Target, a thermonuclease family protein from Alphaproteobacteria (possibly a single domain): MVDGDTFWFRGEKIRIADIDTPELSPPRCEHERELGLAAEKRLLDILNSGPLSFKTTARDEDRFGRKLRIVYRERRSVGDILIAQGLARKWQGSRRSWCE

Starting antibody Fv: VH: EVQLVESGPALVKPTQTLTLTCSFSGFSSSLSDFSVSWIRQPPGKALEWLALINTVVGVTYITYSSSLKTRLTISKDTSKSQVVLTMTNMDPVDTATYYCARRDIETDLGAFGFDLWGRGTLVTVSS VL: QPVLTQPPSASGTPGQRVTISCSGSSSKFGNYYISWYQQVPGTAPKLLIYGNDERPSGVPDRFSGSKSATSASLAISGLQSEDEADYYCAALDDSSPLRWVFGGGTKLTVL

Folding the sequences together gives this model.
């Protein structure tokens, strides 16, 4: 487990492609730290609660070598679950502040 | 079963502050994760979402309607199983039935809709 | 804040299929999570569809939802007289901060 949008699966580092979660390395404020820890814990719970499936995106890896995947638990996007819980946002090309 | 009950004044004068309470009854476990919103409906008009308070993995997240955010405050008192909405500077156009509603965010399936609603409380703003 | 537009009314006869549309003013509508609510006059709304196309337990399968990049639809097949109600779509807008928006509502009349 790396953070709320990145995890290890079968030796590969997976980044959930369509979301952004609060940053933990380092967080820019206390609120970002709290949300980031909550996102990490919730992602772990979701990943351990049932079978996973993956959909590749047009780009297979990011510039850091992480595999870009839309991750599903059963038929529901894990990214969409985190967004609905207030722990993630849709990725829009750049990080937005969590410290407002 | 879990129930939500709204309480507050039926009549408020213009400029006064409205305080509404959403009380949970029949509630048992999982108090650490929940989402409650306030939603209002003027007579004969559409539903309007006002505010939410989420608690997920012990972390609280609050948001407000963009048009009303300067007038709204939402808070949670877990010891009383209550969520409180305060709305300042009331005006006759704020006359509405006020609902509290829950999303069951402990499950993936409940995260995307308001699955439990209170019966609503009518608040009239008049001199 | 985004606006969700619904037709103000819809109608059908028993046994028919009726659809109610919900469209958004935002180019980000394709990212929204749409839910649908039934409201019998004088009562609180009841959840029919969540997450664009999922039914909660206890909602008949003749209610269904669908979503495209620009619109969402609630479909009611096998229309019954008790389906006469107001119907609202709602969106979970993830533009930051996370917000909910309701459509203007559609009054469904069963002829």
């Amino acid at each position: 487990m790396v953070d709320g949008d990145t995890f290890w699966f079968r030796g590969e580092k997976i980044r959930i492609a369509d979301i952004d979660t609060p940053e933990l390395s380092p967080p820019r404020c206390e609120h970002e730290r709290e949300l980031g820890l909550a996102a990490e814990k919730r992602l772990l719970d979701i990943l351990n609660s049932g079978p996973l499936s993956f959909k590749t995106t047009a780009r297979d890896e990011d510039r850091f070598g992480r595999k870009l995947r839309i991750v599903y638990r059963e038929r529901r996007s894990v990214g969409d679950i985190l967004i609905a819980q207030g722990l993630a946002r849709k990725w829009q090309g750049s990080r937005r502040s969590w410290c407002e | 079963e879990v129930q939500l009950v709204e309480s507050g004044p039926a009549l408020v004068k213009p400029t006064q502050t409205l305080t509404l309470t959403c009380s949970f009854s029949g509630f048992s476990s999982s108090l650490s994760d929940f989402s409650v919103s306030w939603i209002r409906q003027p007579p004969g008009k559409a539903l309007e979402w006002l505010a939410l308070i989420n608690t997920v993995v012990g972390v609280t997240y609050i948001t407000y309607s963009s048009s009303l955010k300067t007038r709204l405050t939402i808070s949670k008192d877990t010891s009383k199983s209550q969520v409180v909405l305060t709305m300042t500077n009331m005006d006759p156009v704020d006359t509405a039935t006020y609902y509290c509603a829950r999303r069951d965010i402990e499950t993936d399936l409940g995260a995307f809709g308001f699955d439990l609603w209170g019966r609503g409380t009518l608040v009239t703003v008049s001199s | 804040q985004p606006v969700l537009t619904q037709p103000p009314s819809a109608s059908g006869t028993p046994g028919q299929r009726v659809t109610i549309s919900c469209s958004g003013s935002s180019s980000k509508f394709g990212n929204y999570y749409i839910s649908w609510y039934q409201q019998v006059p004088g009562t609180a709304p009841k959840l029919l569809i969540y997450g664009n196309d999922e039914r909660p337990s206890g909602v008949p399968d003749r209610f269904s939802g669908s979503k495209s990049a620009t619109s969402a639809s609630l479909a009611i097949s096998g229309l019954q007289s008790e389906d006469e109600a107001d119907y609202y779509c709602a969106a979970l807008d993830d533009s930051s901060p996370l917000r909910w928006v309701f459509g203007g509502g559609t009054k469904l009349t069963v002829l």

The site includes a helical stretch from His31 to Ser49, an arginine-rich loop from Arg73 to Ser77, a helix from Asp80 to Gln85, and the loop beyond it. Antibody residues are marked HC (heavy chain) or LC (light chain) and numbered sequentially along each chain; unmarked residues belong to the target. All structures and outcomes here are computed predictions, untested by experiment. Each candidate is made from, and compared with, the best design so far, called the parent sequence.

Q: What happens with LC G51D + L98G, in CDR-L2 and CDR-L3?

A: The candidate is far less likely to bind, by the model. LC Gly51 only grazes Arg76 in the parent sequence, and LC Leu98 lightly touches Ile83, Ala84 and Gly86. The edited antibody cannot be placed reliably, so contacts cannot explain the drop.

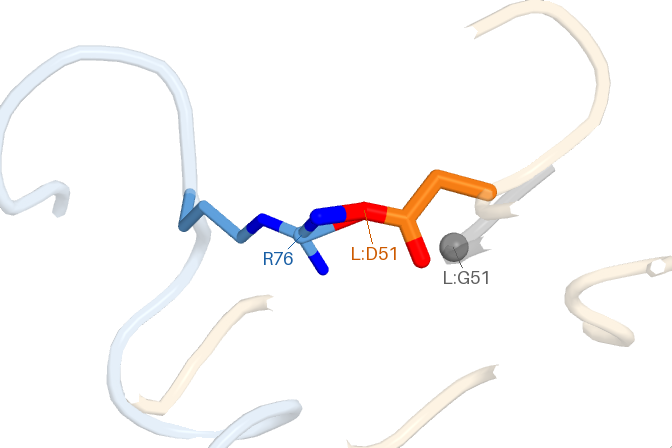
LC G51D beside Arg76, with the old side chain gray, the new one orange and target residues blue. Only one of the repeated predictions is pictured each time, with dashes for its possible hydrogen bonds; only those that persist from model to model count as bonds in the text.

Q: How does HC D108E + LC E54D, in CDR-H3 and CDR-L2, fare?

A: The modelled interaction gets much stronger, and this becomes the parent sequence. HC Glu108 keeps the aspartate's salt bridge to Arg73 and, one carbon longer, also lies against Ile46 and Ile81 and hydrogen-bonds to Ser49. LC Asp54 still pairs with Arg75 and Arg76. Nearby, HC Leu109 and LC Gly51 engage Arg76, and HC Ala111 meets Ala84. The glutamate's extra reach is a plausible cause, though neither edit is tested alone.

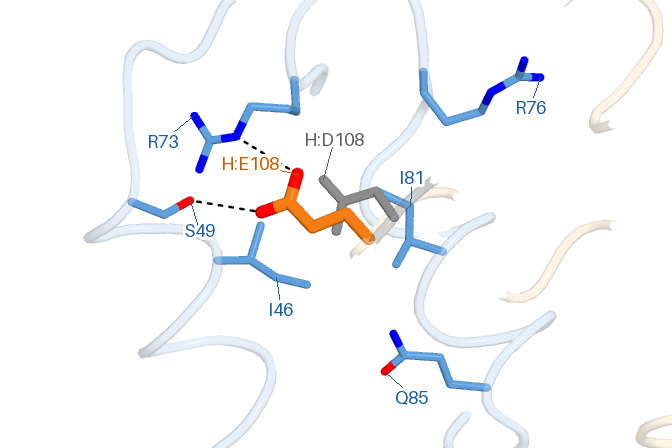
HC D108E among Ile46, Ser49, Arg73 and Ile81.

Q: What does HC D33E do in CDR-H1?

A: Predicted binding is essentially unchanged, and the parent sequence stays. Either acid forms a salt bridge with Arg42, so the added length seems to offer nothing here.

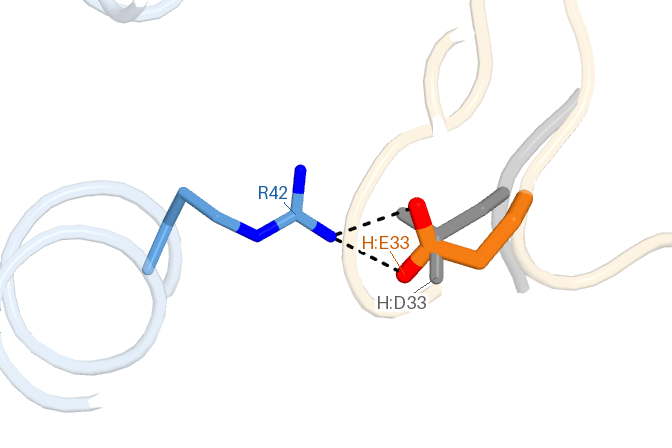
HC D33E next to Arg42.

Q: What follows from LC G51W + L92W, in CDR-L2 and CDR-L3?

A: The modelled interaction weakens, so both are dropped. LC Trp51 trades glycine's backbone hydrogen bond to Arg76 for packing against Arg76, Asp80 and Ile81. LC Trp92 only brushes Ala84, where leucine sits snugly. HC Ala111 also loses Ala84, and HC Phe112 loses Asp80, suggesting that one or both large rings disturb the fit along this helix.

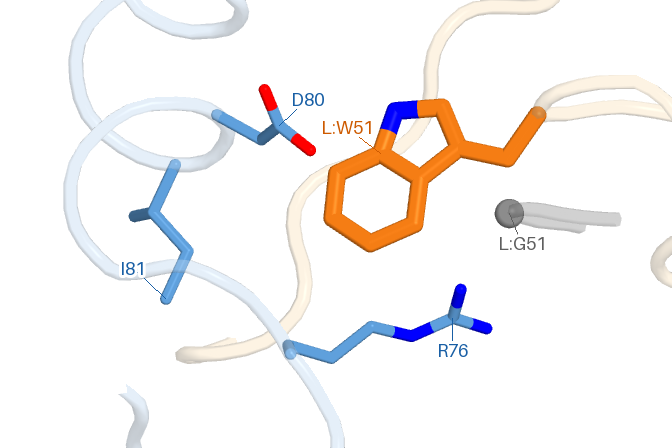
LC G51W with Arg76, Asp80 and Ile81.

Q: What about HC F112I + LC D53N, in CDR-H3 and CDR-L2?

A: By the model, binding becomes far less likely, and the pair is discarded. In the parent sequence, HC Phe112 spans Arg76, Asp80, Ile81 and Ala84, while LC Asp53 forms salt bridges with Arg75 and Arg76. The candidate yields no dependable structure of the complex. Losing the ring, the charge or both could be responsible.

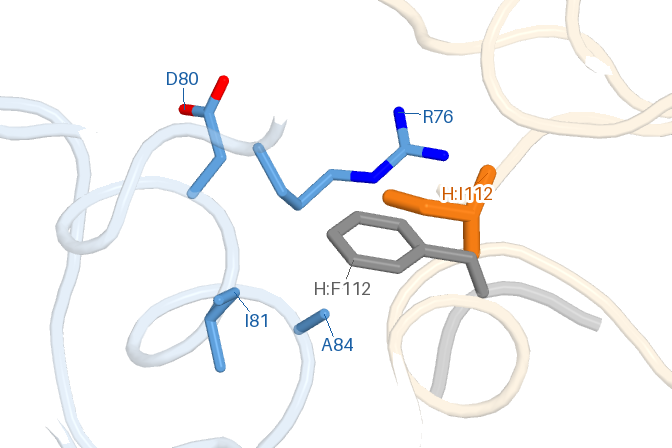
HC F112I facing Arg76, Asp80, Ile81 and Ala84.

Q: How does HC R103Y, in CDR-H3, compare?

A: Its modelled interaction is much weaker, and the parent sequence stands. HC Arg103 hydrogen-bonds to the backbone of Ala84, which tyrosine hardly reaches. The salt bridges from HC Asp33 to Arg42 and LC Asp53 to Arg76 also disappear. Arginine's long, flexible donor side chain probably suits the exposed carbonyl near the helix end and helps position the rest of the interface.

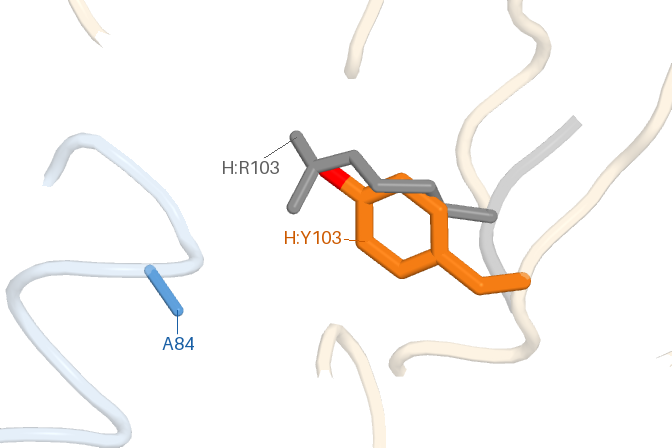
HC R103Y near Ala84.

Q: What comes of HC T107Y + LC G51Y, in CDR-H3 and CDR-L2?

A: This candidate is more likely to bind, by the model, and takes over as the parent sequence. LC Tyr51 replaces glycine's backbone bond to Arg76 with packing against Arg76 and Asp80, plus hydrogen bonds to Asp80 and the Ser77 backbone. HC Thr107 just skims Gln85, and HC Tyr107 has no lasting contact. The gain comes even though HC Glu108 loses Ile46 and Ser49 and LC Asp53 loses Arg75. The contacts point to LC Tyr51, whose hydroxyl offers bonds that tryptophan does not make there, but the edit is not isolated.

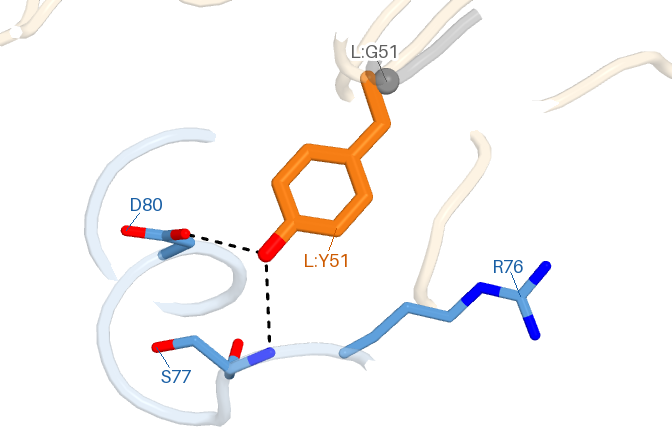
LC G51Y with Arg76, Ser77 and Asp80.

Q: What is the effect of HC R103F + LC L92M, in CDR-H3 and CDR-L3?

A: A weaker modelled interaction results, and neither is kept. LC Met92 rests against Ala84 just as leucine does. HC Phe103, however, has no side-chain donor for the Ala84 backbone, and HC Glu108 and HC Leu109 lose packing with Ile81 and Arg76, respectively. Given the tyrosine result, removing the arginine is the likelier cause.

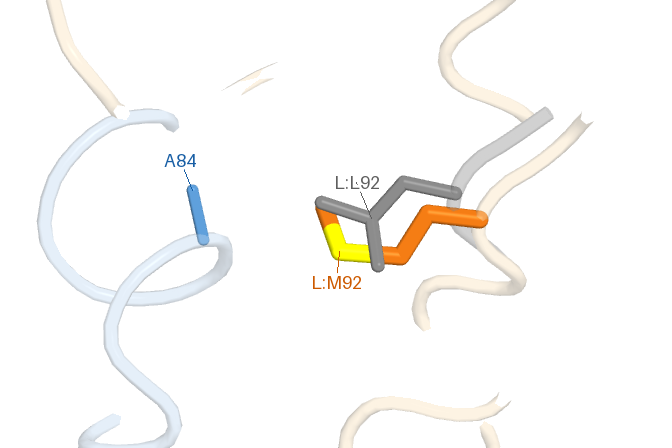
LC L92M beside Ala84.

Q: What does LC D54K do in CDR-L2?

A: It makes binding less likely, by the model, and is set aside. The aspartate's salt bridge to Arg76 goes, and lysine finds no steady partner, although HC Glu108 now pairs with Arg76. A positive charge is probably repelled by this arginine-rich loop.

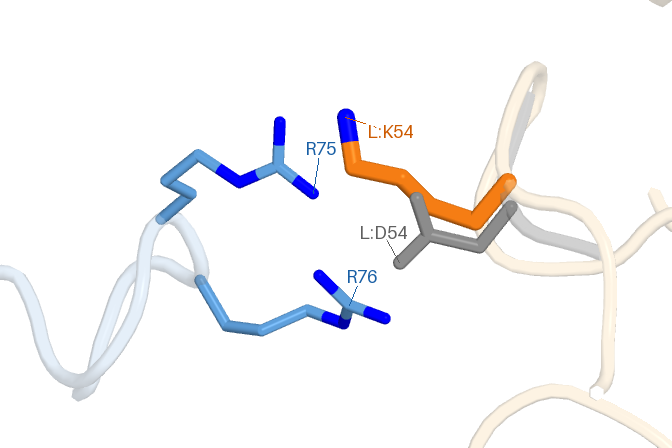
LC D54K near Arg75 and Arg76.

Q: How does HC D33Y + LC D54E, in CDR-H1 and CDR-L2, turn out?

A: The modelled interaction stays about level, so the parent sequence remains. HC Tyr33 lies against Arg42 in place of a salt bridge, and LC Glu54 lets go of Arg76. New contacts from HC Ile105 to Gln85 and the HC Glu106 backbone to Arg42 may compensate. This hints that lysine's cost at LC position 54 involves its charge as well as the lost bridge.

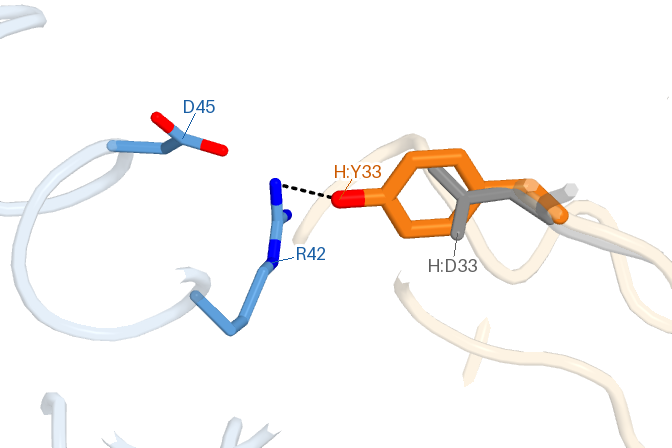
HC D33Y with Arg42 and Asp45.

Q: What happens with LC Y50E, in the framework beside CDR-L2?

A: The modelled interaction strengthens, giving a new parent sequence. The tyrosine has no steady target contact, whereas LC Glu50 forms a salt bridge with Arg76. CDR-H3 contacts shift too: HC Glu108 regains Ile46 and Ser49 and bonds through its backbone to Gln85, while some packing against Arg76, Ile81 and Ala84 is lost. This single edit earns the credit, probably by adding negative charge opposite the basic loop.

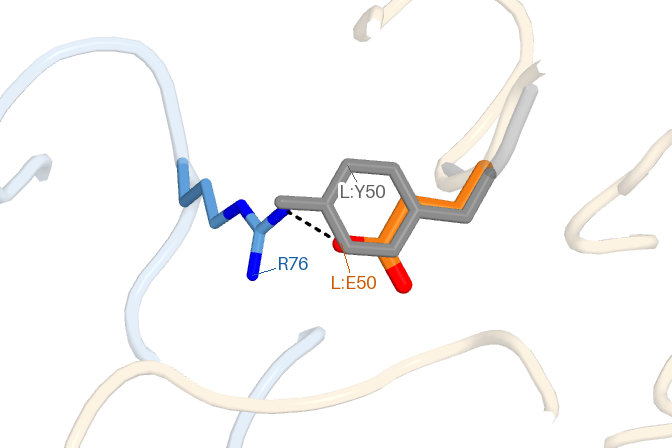
LC Y50E next to Arg76.

Q: What about LC Y33D + Y51G, in CDR-L1 and CDR-L2?

A: Binding is far less likely, by the model, and both tyrosines stay. Each hydrogen-bonds to Asp80 in the parent sequence, with LC Tyr33 also covering Ile83 and LC Tyr51 engaging Arg76 and Ser77. Neither replacement holds any steady contact. Besides removing both rings, the edits put an acid near Asp80, which may add repulsion.

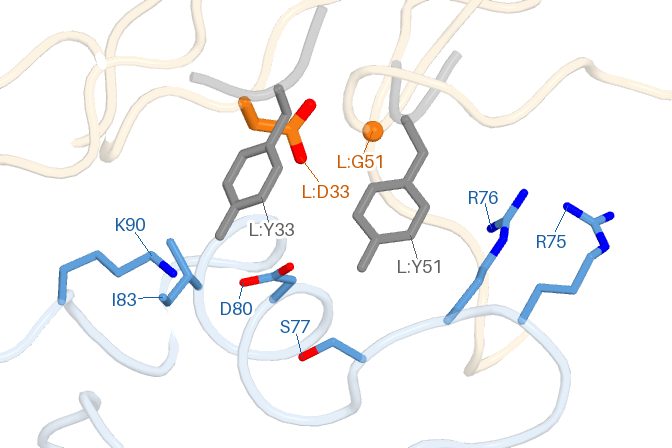
LC Y51G + Y33D around Arg76, Ser77, Asp80 and Ile83.

Q: How does HC Y107F, in CDR-H3, fare?

A: Predicted binding hardly moves, and tyrosine is retained. HC Tyr107 only grazes Glu74 and Gln85, and phenylalanine grazes Gln85. The hydroxyl appears dispensable, even though the backbone bond from HC Gly110 to Gln85 is lost with it.

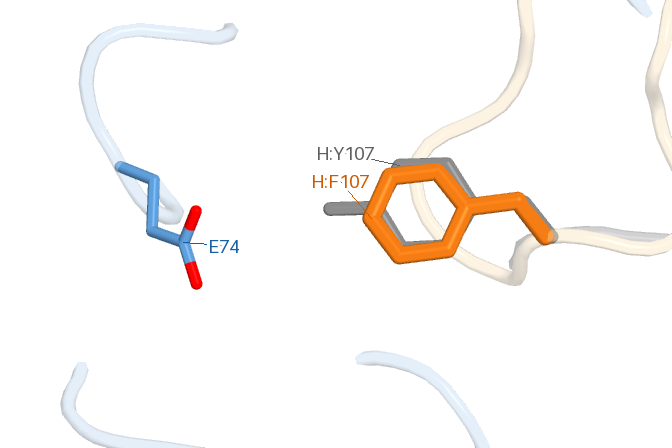
HC Y107F near Glu74.

Q: What follows from HC F112V + LC S95D, in CDR-H3 and CDR-L3?

A: The modelled interaction becomes much weaker, and the candidate is dropped. LC Asp95 turns a backbone hydrogen bond with Arg96 into a salt bridge. HC Val112, though, gives up phenylalanine's contacts with Arg76, Asp80 and Ile81 and scarcely reaches Ala84. Backbone bonds from HC Glu108 and HC Gly110 to Gln85 vanish, as does the bond from LC Tyr51 to Ser77. Valine seems too small for this central space, and a peripheral salt bridge does not rescue the pair.

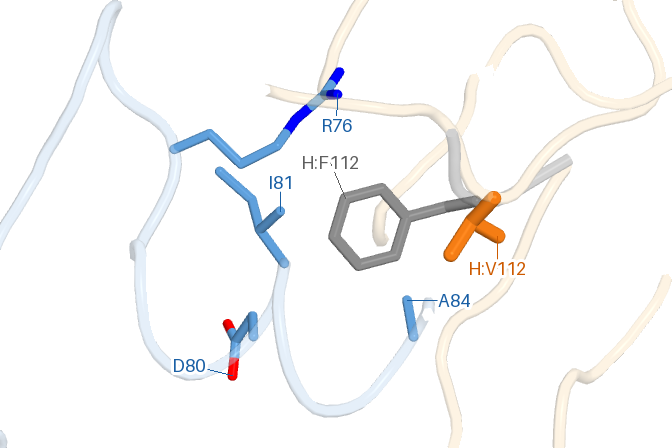
HC F112V facing Arg76, Asp80, Ile81 and Ala84.

Q: What does HC Y61N + LC Y33W, in CDR-H2 and CDR-L1, do?

A: The candidate is about as likely to bind, by the model, and is not carried forward. HC Asn61 hydrogen-bonds to His31, which tyrosine merely brushes. LC Trp33 preserves the hydrogen bond to Asp80 and the packing against Asp80 and Ile83, and extends to Ala84. Another aromatic donor seems acceptable here, but the added contacts bring no clear gain.

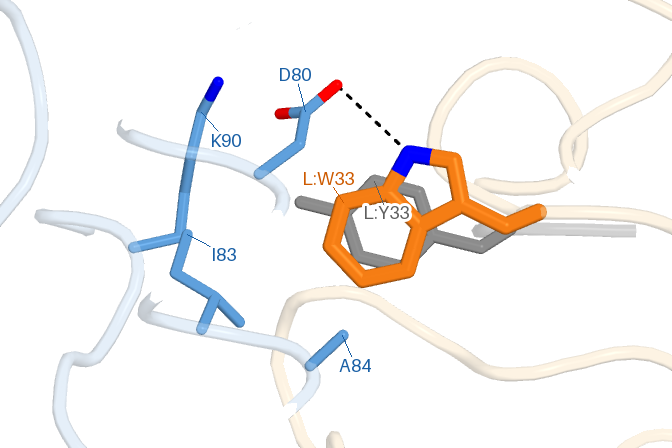
LC Y33W with Asp80, Ile83, Ala84 and Lys90.

Q: What comes of LC Y51G + D54Q, both in CDR-L2?

A: The modelled interaction gets weaker, so the parent sequence is kept. Glycine forfeits the tyrosine's hold on Arg76, Ser77 and Asp80. Neutral glutamine only skims Arg76, where aspartate in this parent sequence pairs with Arg75 and Arg76. HC Glu108 and HC Leu109 also leave Ile46. Either edit could contribute, as both loosen contact with the same loop.

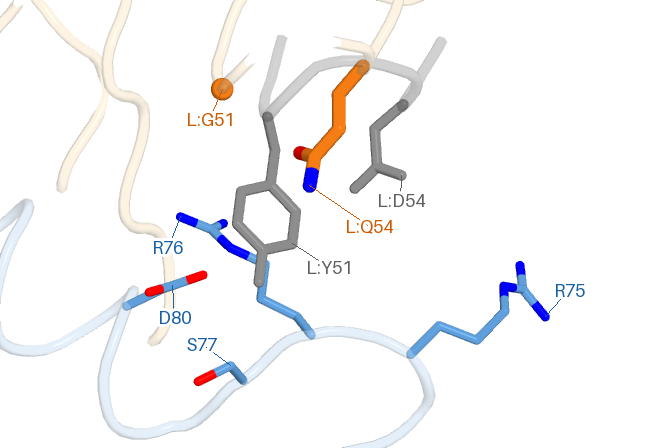
LC Y51G + D54Q with Arg75, Arg76, Ser77 and Asp80.

The best design overall carries HC T107Y + D108E and LC Y50E + G51Y + E54D. By the model, it is far more likely to bind than the starting antibody, and its interface is predicted with confidence.

Final sequence: VH: EVQLVESGPALVKPTQTLTLTCSFSGFSSSLSDFSVSWIRQPPGKALEWLALINTVVGVTYITYSSSLKTRLTISKDTSKSQVVLTMTNMDPVDTATYYCARRDIEYELGAFGFDLWGRGTLVTVSS VL: QPVLTQPPSASGTPGQRVTISCSGSSSKFGNYYISWYQQVPGTAPKLLIEYNDDRPSGVPDRFSGSKSATSASLAISGLQSEDEADYYCAALDDSSPLRWVFGGGTKLTVL

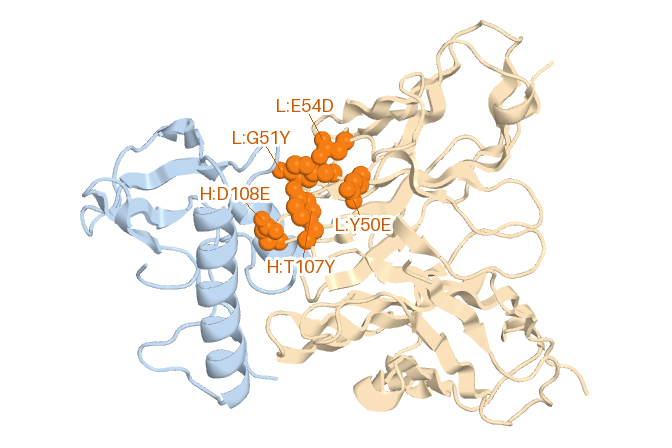
The final complex, with the target pale blue, the antibody pale orange and side chains that differ from the start as orange spheres.

The predictions favor acids facing the target's arginine-rich loop: LC Glu50, LC Asp53 and LC Asp54 toward Arg75 and Arg76, and HC Glu108 toward Arg73, with enough length to reach Ile46 and Ser49. Around Asp80 they favor rings that also donate hydrogen bonds, namely tyrosine at LC 51 and tyrosine or tryptophan at LC 33. Along the same helix they favor HC Phe112 across Ile81 and Ala84, and HC Arg103 bonding to the Ala84 backbone. The clearest evidence is for HC Arg103, LC Glu50 and LC Asp54, since most other preferences rest on paired edits.

HC positions 33, 61 and 107 appear tolerant of the changes tried. The predictions argue against lysine at LC 54, aromatic replacements for HC Arg103, smaller branched side chains at HC 112, and stripping away the rings that surround Asp80.